The starting design was a 63-residue helical minibinder, modelled with two of its helices lying against a putative restriction endonuclease domain-containing protein from Symmachiella. All structures and binding effects described here were computed, and none was measured.

Target sequence: MSKPQLFITDADAGLELSAEEYAEADFQPPCKYERAQRRITVLPPPGHYHFLIVERIHELLVTYKFAHKHVIQHVIQESWIAINKKTDRRPDLAVYLHNQDAQQQIPQRIPEIVFEIVSPGSDAHDRDYVEKRNDYEQAGVQEYVIVDRFEHRVTVLRRDDETFVESTLQDGDDYTSPLLPGLQIPLKGII

Starting design: MEDERITNQVRQQIKGISNEFEKELFLEDARLSREQLEFLRDFYRRHGDEVSVRIVERVLERQ

In silico complex, binder last:
């Protein structure tokens, strides 16, 4: 009773997949594949600076995790987030905090903090600033951080009740978070 | 179907974790059933990923 294995490539941009089909598919590297409104979105492989920014932030988060026990449970690159029945996202970095609700398994949990590093192009810009902002807000993400080296800023969307409140950081600022007491991510050299 | 979905999710998420110790902690925190862990172990065996097999086996032993 084996199912046919779906193999998705960059030629399949716009292909409609159910949530089950997406969950069971194989994806051709090096592209990243998300699902928006039931259709595959093909994201090109990250450029050199995009990759270096992700690595820098990841290193600081992991260093923080080991220095501040019991705050960060997991840091996952390109984690799978099931937003709803129609949309699946793969953020550059997902941060899962220790929480008091031990009943929920991590694969089904929404991360508390998500980082997206902006890729070039207007479609990529709208995806991060509009589409993903709405998705992460709907899903219950506590903090959504958009790192934009092209516009030289970091946009921090922090949940207040059920909606995001926006603030902006510039070169020369540090990213900090009330969810991660004591963390400082200097933005100089990143944006 | 649901079991396969959950194990596929775990398999994809674990790729984004930096080292074996953190992967092992993640698998423990995922609270998979014995059957789901055995499915993952068998998957990794079929694909020749001996490191992941060892990780899953250590988690199985703690069940």
């Amino acid at each position: 009773m084996s199912k046919p294995q779906l193999f998705i490539t960059d030629a399949d941009a716009g292909l409609e997949l159910s949530a089950e089909e997406y969950a069971e598919a194989d994806f051709q590297p090096p592209c990243k594949y998300e699902r928006a409104q039931r259709r595959i979105t093909v994201l090109p492989p990250p450029g050199h600076y995009h990759f270096l920014i992700v690595e820098r932030i990841h290193e600081l988060l992991v260093t923080y995790k080991f220095a501040h026990k019991h705050v960060i449970q997991h840091v996952i690159q390109e984690s799978w987030i099931a937003i709803n029945k129609k949309t699946d996202r793969r953020p550059d970095l997902a941060v899962y905090l220790h929480n008091q609700d031990a009943q929920q398994q991590i694969p089904q949990r929404i991360p508390e903090i998500v980082f997206e590093i902006v890729s070039p192009g207007s479609d990529a810009h709208d995806r991060d600033y509009v589409e993903k902002r709405n998705d992460y807000e709907q899903a219950g993400v506590q903090e959504y951080v958009i790192v934009d080296r092209f516009e030289h800023r970091v946009t921090v969307l922090r949940r207040d009740d059920e909606t995001f409140v926006e603030s902006t950081l510039q070169d020369g600022d540090d990213y900090t978070s009330p969810l991660l007491p004591g963390l400082q991510i200097p933005l100089k050299g990143i944006i | 179907m649901e079991d396969e979905r959950i194990t596929n999710q775990v398999r994809q998420q674990i790729k984004g974790i930096s080292n074996e110790f953190e992967k092992e902690l993640f698998l423990e925190d995922a609270r998979l059933s014995r059957e789901q862990l055995e499915f993952l172990r068998d998957f990794y065996r079929r694909h020749g990923d001996e490191v992941s097999v060892r990780i899953v086996e250590r988690v199985l032993e703690r069940q």

The binder's first helix ran past the target's Ala23 and Glu24 and across its loop residues Trp80 and Pro107, ending in a backbone hydrogen bond from binder Gly16 to target Gln77. The second helix met the target's Lys65 and the strand carrying Gln73, His74 and Ile76.

The first mutant changed glutamate 22 to lysine and arginine 31 to leucine, and was predicted to bind far worse than the start. Glu22, in the second helix, had formed a salt bridge with target Lys65, while Arg31, in the following loop, had hydrogen-bonded to the backbone of target Ala102. The mutant could not be placed reliably, and either charge repulsion or the lost hydrogen bond may have been responsible.

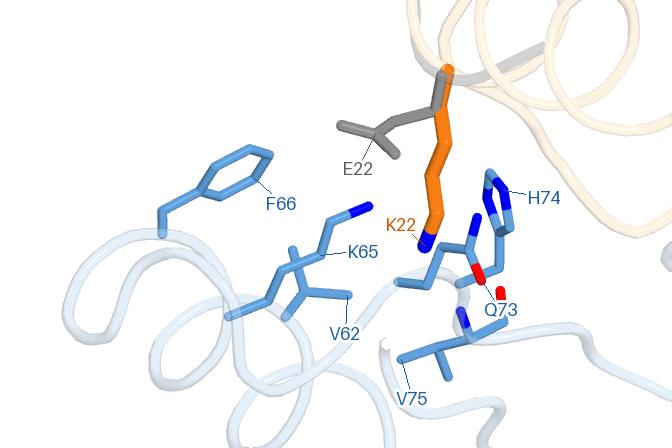
Glutamate 22 to lysine, overlaid on the earlier pose near target Lys65, with the old side chain gray, the new one orange and target residues blue. Throughout, dashed lines are the polar contacts of just the one model drawn; some don't hold up in repeat predictions, and the text doesn't count them.

Changing asparagine 8 to serine and glutamine 9 to glutamate also gave far worse predicted binding. In the first helix, Asn8 had hydrogen-bonded to the backbone of target Ala23, and Gln9 had rested against target Trp80 and Pro107. No dependable model emerged, but serine may be too short for that bond, and glutamate would put a negative charge against nonpolar rings.

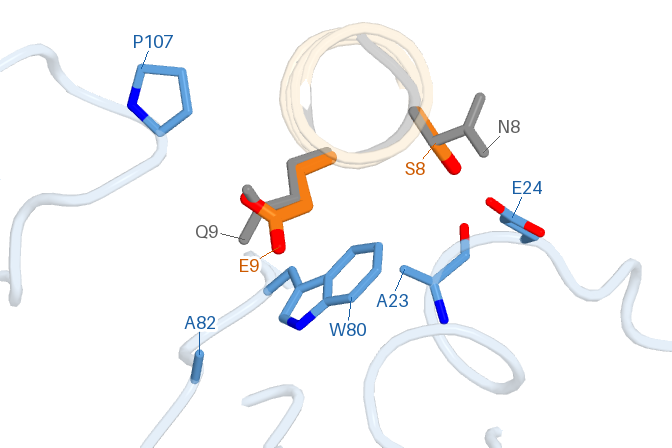
Asparagine 8 to serine and glutamine 9 to glutamate, overlaid on the earlier pose near target Ala23, Trp80 and Pro107.

With glutamine 9 to methionine and glutamine 13 to lysine, the binder was predicted to bind far worse. Gln13, a helical turn beyond Gln9, had hydrogen-bonded to target Ser79. Lysine might have brought a charge into largely nonpolar surroundings, though the uncertain pose and paired mutations left the cause open.

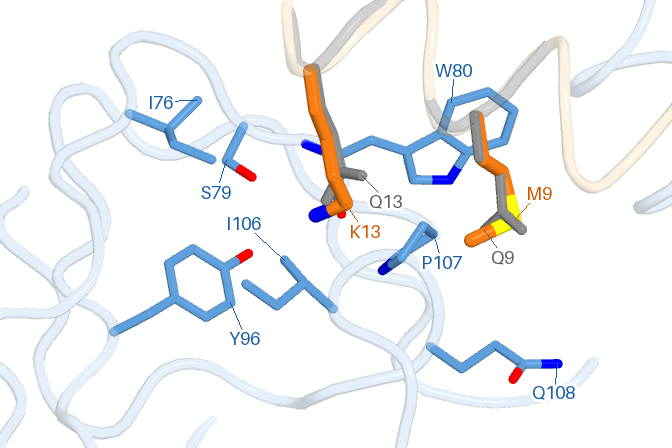
Glutamine 9 to methionine and glutamine 13 to lysine, overlaid on the earlier pose near target Ser79, Trp80 and Pro107.

Isoleucine 17 to phenylalanine with glutamate 22 to leucine made predicted binding far worse. Ile17, in the loop between the helices, had leaned on target Ile76. A ring might not fit there, and leucine cannot form the salt bridge with target Lys65. The new contacts could not be established.

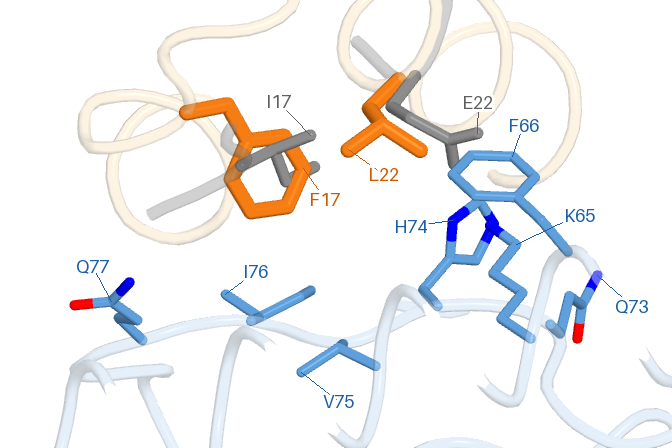
Isoleucine 17 to phenylalanine and glutamate 22 to leucine, overlaid on the earlier pose near target Lys65 and Ile76.

A mutant carrying only leucine 32 to asparagine was predicted to bind far worse. This loop leucine had merely grazed target Gln105, so its contacts did not explain why the mutant lacked a clear pose. It may have supported the binder's own fold.

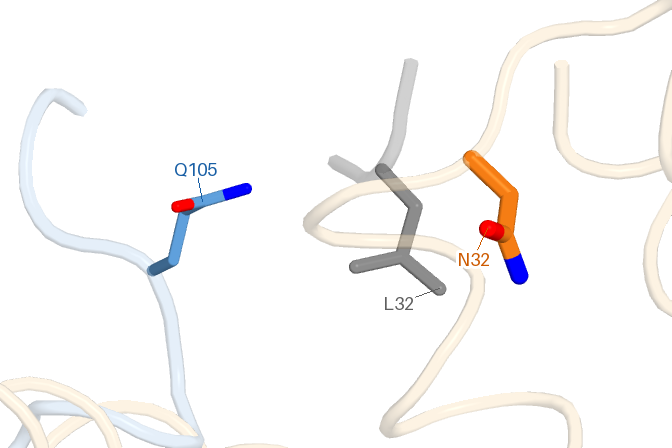
Leucine 32 to asparagine, overlaid on the earlier pose beside target Gln105.

Glutamine 9 to arginine and glutamine 13 to phenylalanine left predicted binding about the same. Arg9 stayed against target Trp80 and Pro107 and added a hydrogen bond to the proline's backbone. Phe13 exchanged the bond to target Ser79 for contact with Ile76, Trp80, Tyr96 and Pro107. Gains and losses may have cancelled, and the start remained the best design so far.

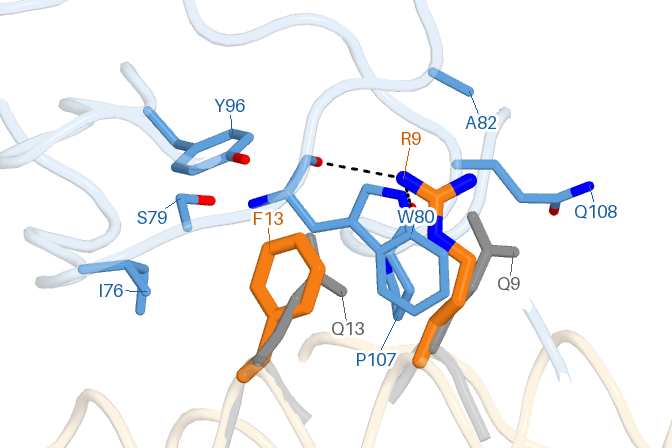
Glutamine 9 to arginine and glutamine 13 to phenylalanine among target Ile76, Trp80, Tyr96 and Pro107.

Predicted binding was worse with asparagine 8 to phenylalanine and glutamate 22 to aspartate. Phenylalanine's side chain cannot hydrogen-bond to target Ala23, and aspartate keeps the charge but may fall short of target Lys65. With the pose in doubt, neither explanation could be checked.

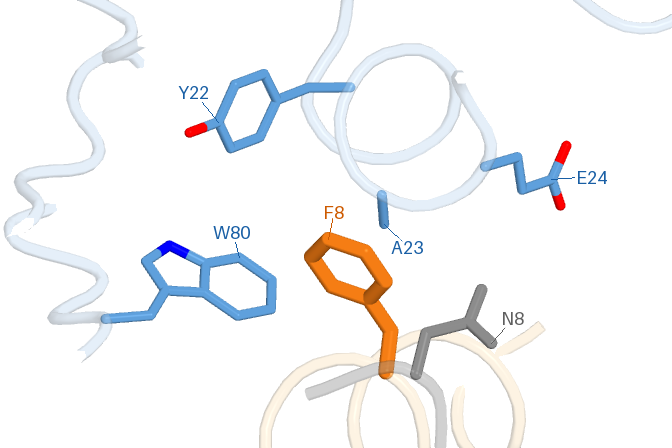
Asparagine 8 to phenylalanine near target Tyr22, Ala23, Glu24 and Trp80.

The mutant with glutamate 2 to serine and glutamine 13 to leucine was predicted to bind better. Near the binder's N terminus, Glu2 had made no lasting contact, and Ser2 only brushed target Glu24. Leu13 gave up the hydrogen bond to nestle among target Ile76, Ser79, Trp80 and Pro107, while binder Gln9 gained contact with target Ala23. Filling this mostly nonpolar patch seemed the likelier benefit, although neither mutation was tried alone. Both were carried forward in the new best design so far.

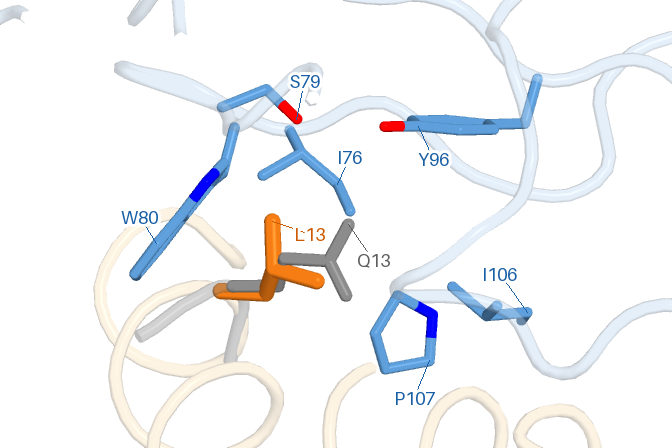
Glutamine 13 to leucine among target Ile76, Ser79, Trp80 and Pro107.

Alanine 30 to leucine was predicted to bind far worse than that design. Ala30, at the end of the second helix, had lightly touched target Gln105 and Ile106. The mutant found no convincing placement, perhaps because there was no room for a larger side chain.

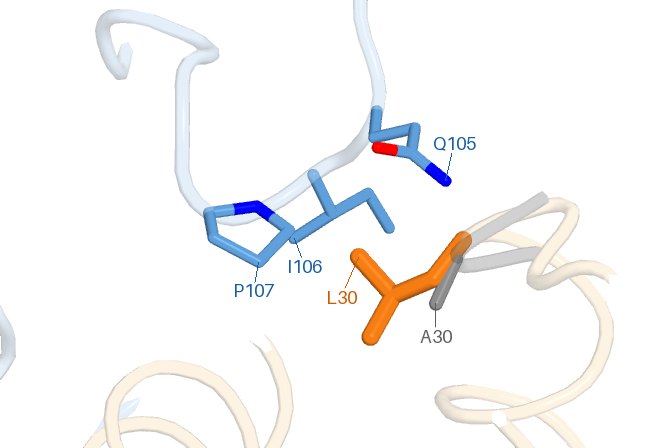
Alanine 30 to leucine, overlaid on the earlier pose near target Gln105, Ile106 and Pro107.

Combining isoleucine 6 to histidine with isoleucine 17 to alanine led to far worse predicted binding. Ile6, in the first helix, had skimmed target Gln105 and Pro107. Histidine is more polar, and alanine would probably lose the contact with target Ile76. The pose was unresolved, and either change could have mattered.

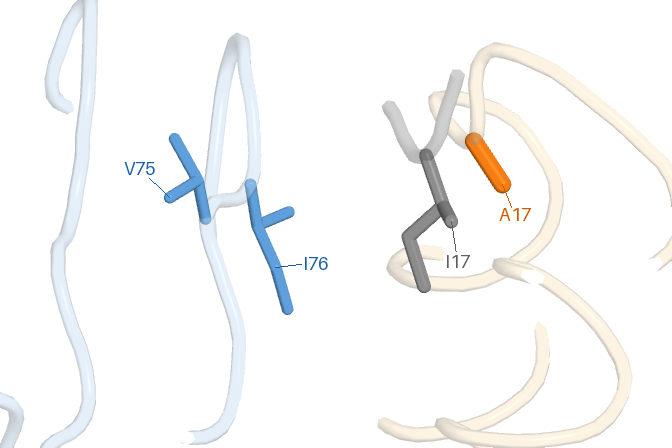
Isoleucine 17 to alanine, overlaid on the earlier pose near target Val75 and Ile76.

On its own, glutamine 9 to methionine was predicted to bind better, and it joined the best design so far. Met9 lost contact with target Ala23 but stayed on Trp80 and Pro107, whose rings plausibly suit a flexible, nonpolar chain. Binder Arg5 gained a salt bridge with target Asp88, and binder Met1 and Ile6 settled against target Pro107 and Gln105, respectively, though binder Gln36 lost a hydrogen bond to that glutamine. Methionine's earlier poor showing had come alongside Lys13, which now looked the likelier cause.

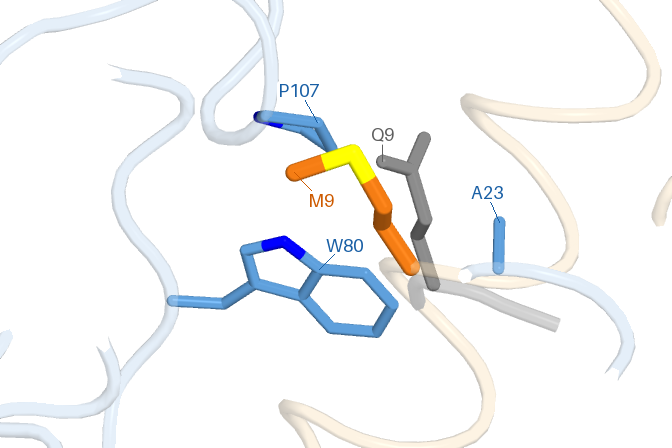
Glutamine 9 to methionine near target Ala23, Trp80 and Pro107.

Isoleucine 6 to valine together with methionine 9 to tyrosine produced a mutant predicted to bind far worse. Ile6 had by now been lying against target Gln105 and Gln108. Valine might not reach them, and tyrosine's rigid ring might fit poorly against target Trp80, but no trustworthy pose was available to tell.

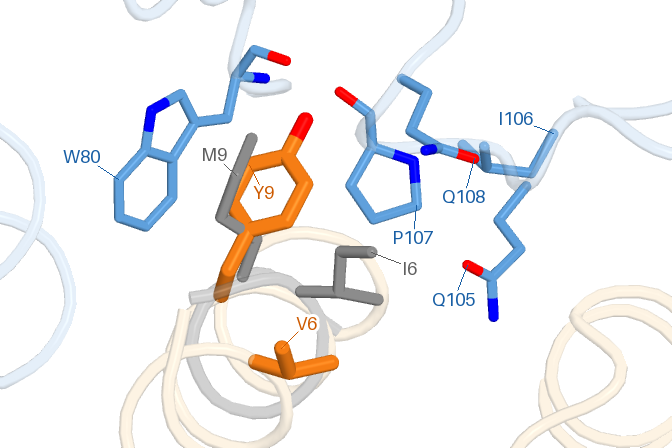
Isoleucine 6 to valine and methionine 9 to tyrosine, overlaid on the earlier pose near target Trp80, Gln105, Pro107 and Gln108.

For methionine 9 to glutamate, the prediction was far worse binding. The contact with target Trp80 and Pro107 gave way to an uncertain pose, as in the earlier mutant containing Glu9. Since arginine had been tolerated alongside Phe13, the trouble was probably the short, negatively charged side chain and not charge in general.

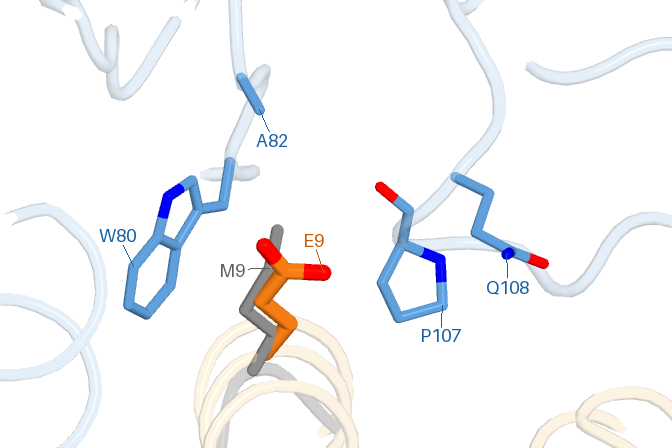
Methionine 9 to glutamate, overlaid on the earlier pose near target Trp80 and Pro107.

When phenylalanine 26 was changed to glutamine, the binder was predicted to bind far worse. From the second helix, the ring had pressed against target His74, Ile76 and Ile106. The mutant could not be positioned with confidence, suggesting that a smaller, polar side chain could not replace this hydrophobic anchor.

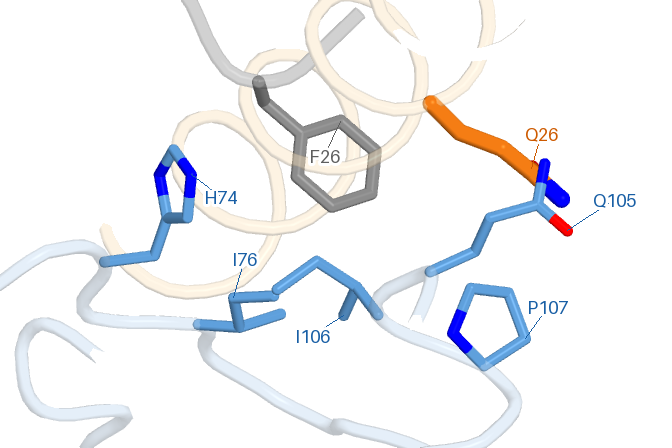
Phenylalanine 26 to glutamine, overlaid on the earlier pose near target His74, Ile76 and Ile106.

Aspartate 29 to asparagine worsened predicted binding. Asp29, in the second helix, had hydrogen-bonded to target Gln73 and His74, whereas Asn29 made only faint contact with the histidine. Binder Glu22 also lost contact with target Phe66. The two side chains are nearly the same size, so the carboxylate's charge and ability to accept hydrogen bonds probably mattered.

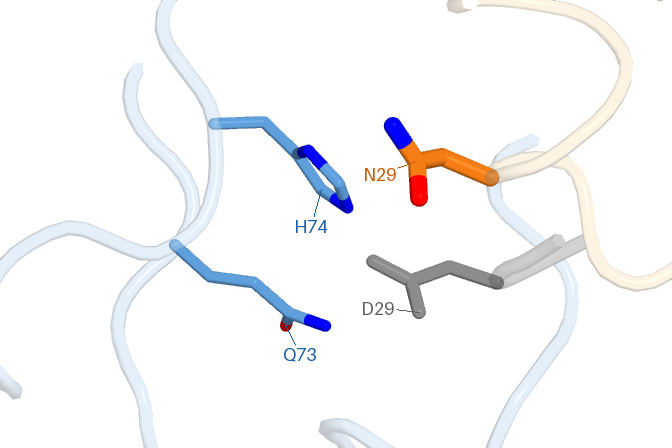
Aspartate 29 to asparagine beside target Gln73 and His74.

The mutant with glutamate 4 to lysine and phenylalanine 43 to tyrosine was predicted to bind better, and both mutations were kept. Glu4, in the first helix, had sat close to the like charge of target Glu24, and Lys4 lay against that residue in a salt bridge. In the third helix, Phe43 had made no persistent contact, and Tyr43 just reached target Asp26. Turning repulsion into attraction was the more plausible explanation, though the pairing prevented a firm assignment.

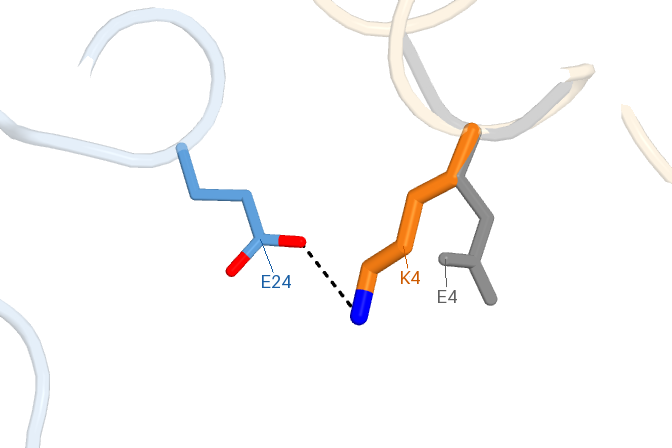
Glutamate 4 to lysine beside target Glu24.

That mutant was the best design overall. Carrying Ser2, Lys4, Met9, Leu13 and Tyr43, it had a confidently modelled interface and was predicted to bind far better than the start.

Final design: MSDKRITNMVRQLIKGISNEFEKELFLEDARLSREQLEFLRDYYRRHGDEVSVRIVERVLERQ

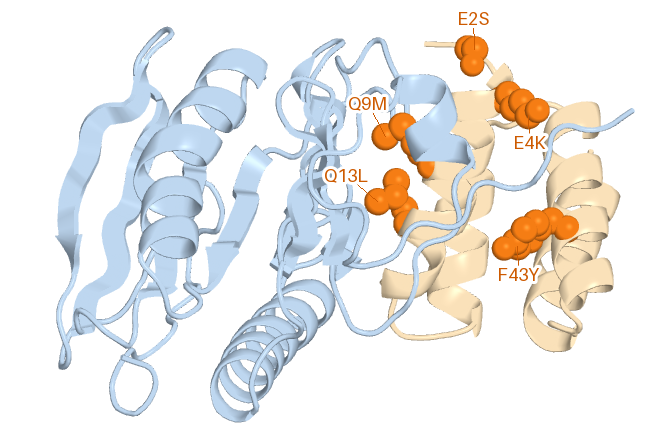
The final complex, with the target pale blue, the binder pale orange and side chains that differ from the start as orange spheres.

For this target, the predictions favored nonpolar side chains on the surface formed by its Ile76, Trp80, Ile106 and Pro107: methionine at binder position 9, leucine at 13 and phenylalanine at 26. Around them, they favored complementary polar partners, with binder Lys4 facing target Glu24, Arg5 facing Asp88, Glu22 facing Lys65, and Asp29 facing Gln73 and His74. The binder's Ile6, Asn8, Ile17, Glu22 and Arg31 looked worth keeping, although they were only changed in pairs. The predictions argued against glutamate at binder position 9, a polar replacement at 26 or 32, a neutral amide at 29, added bulk at 30 and, less certainly, lysine at 13.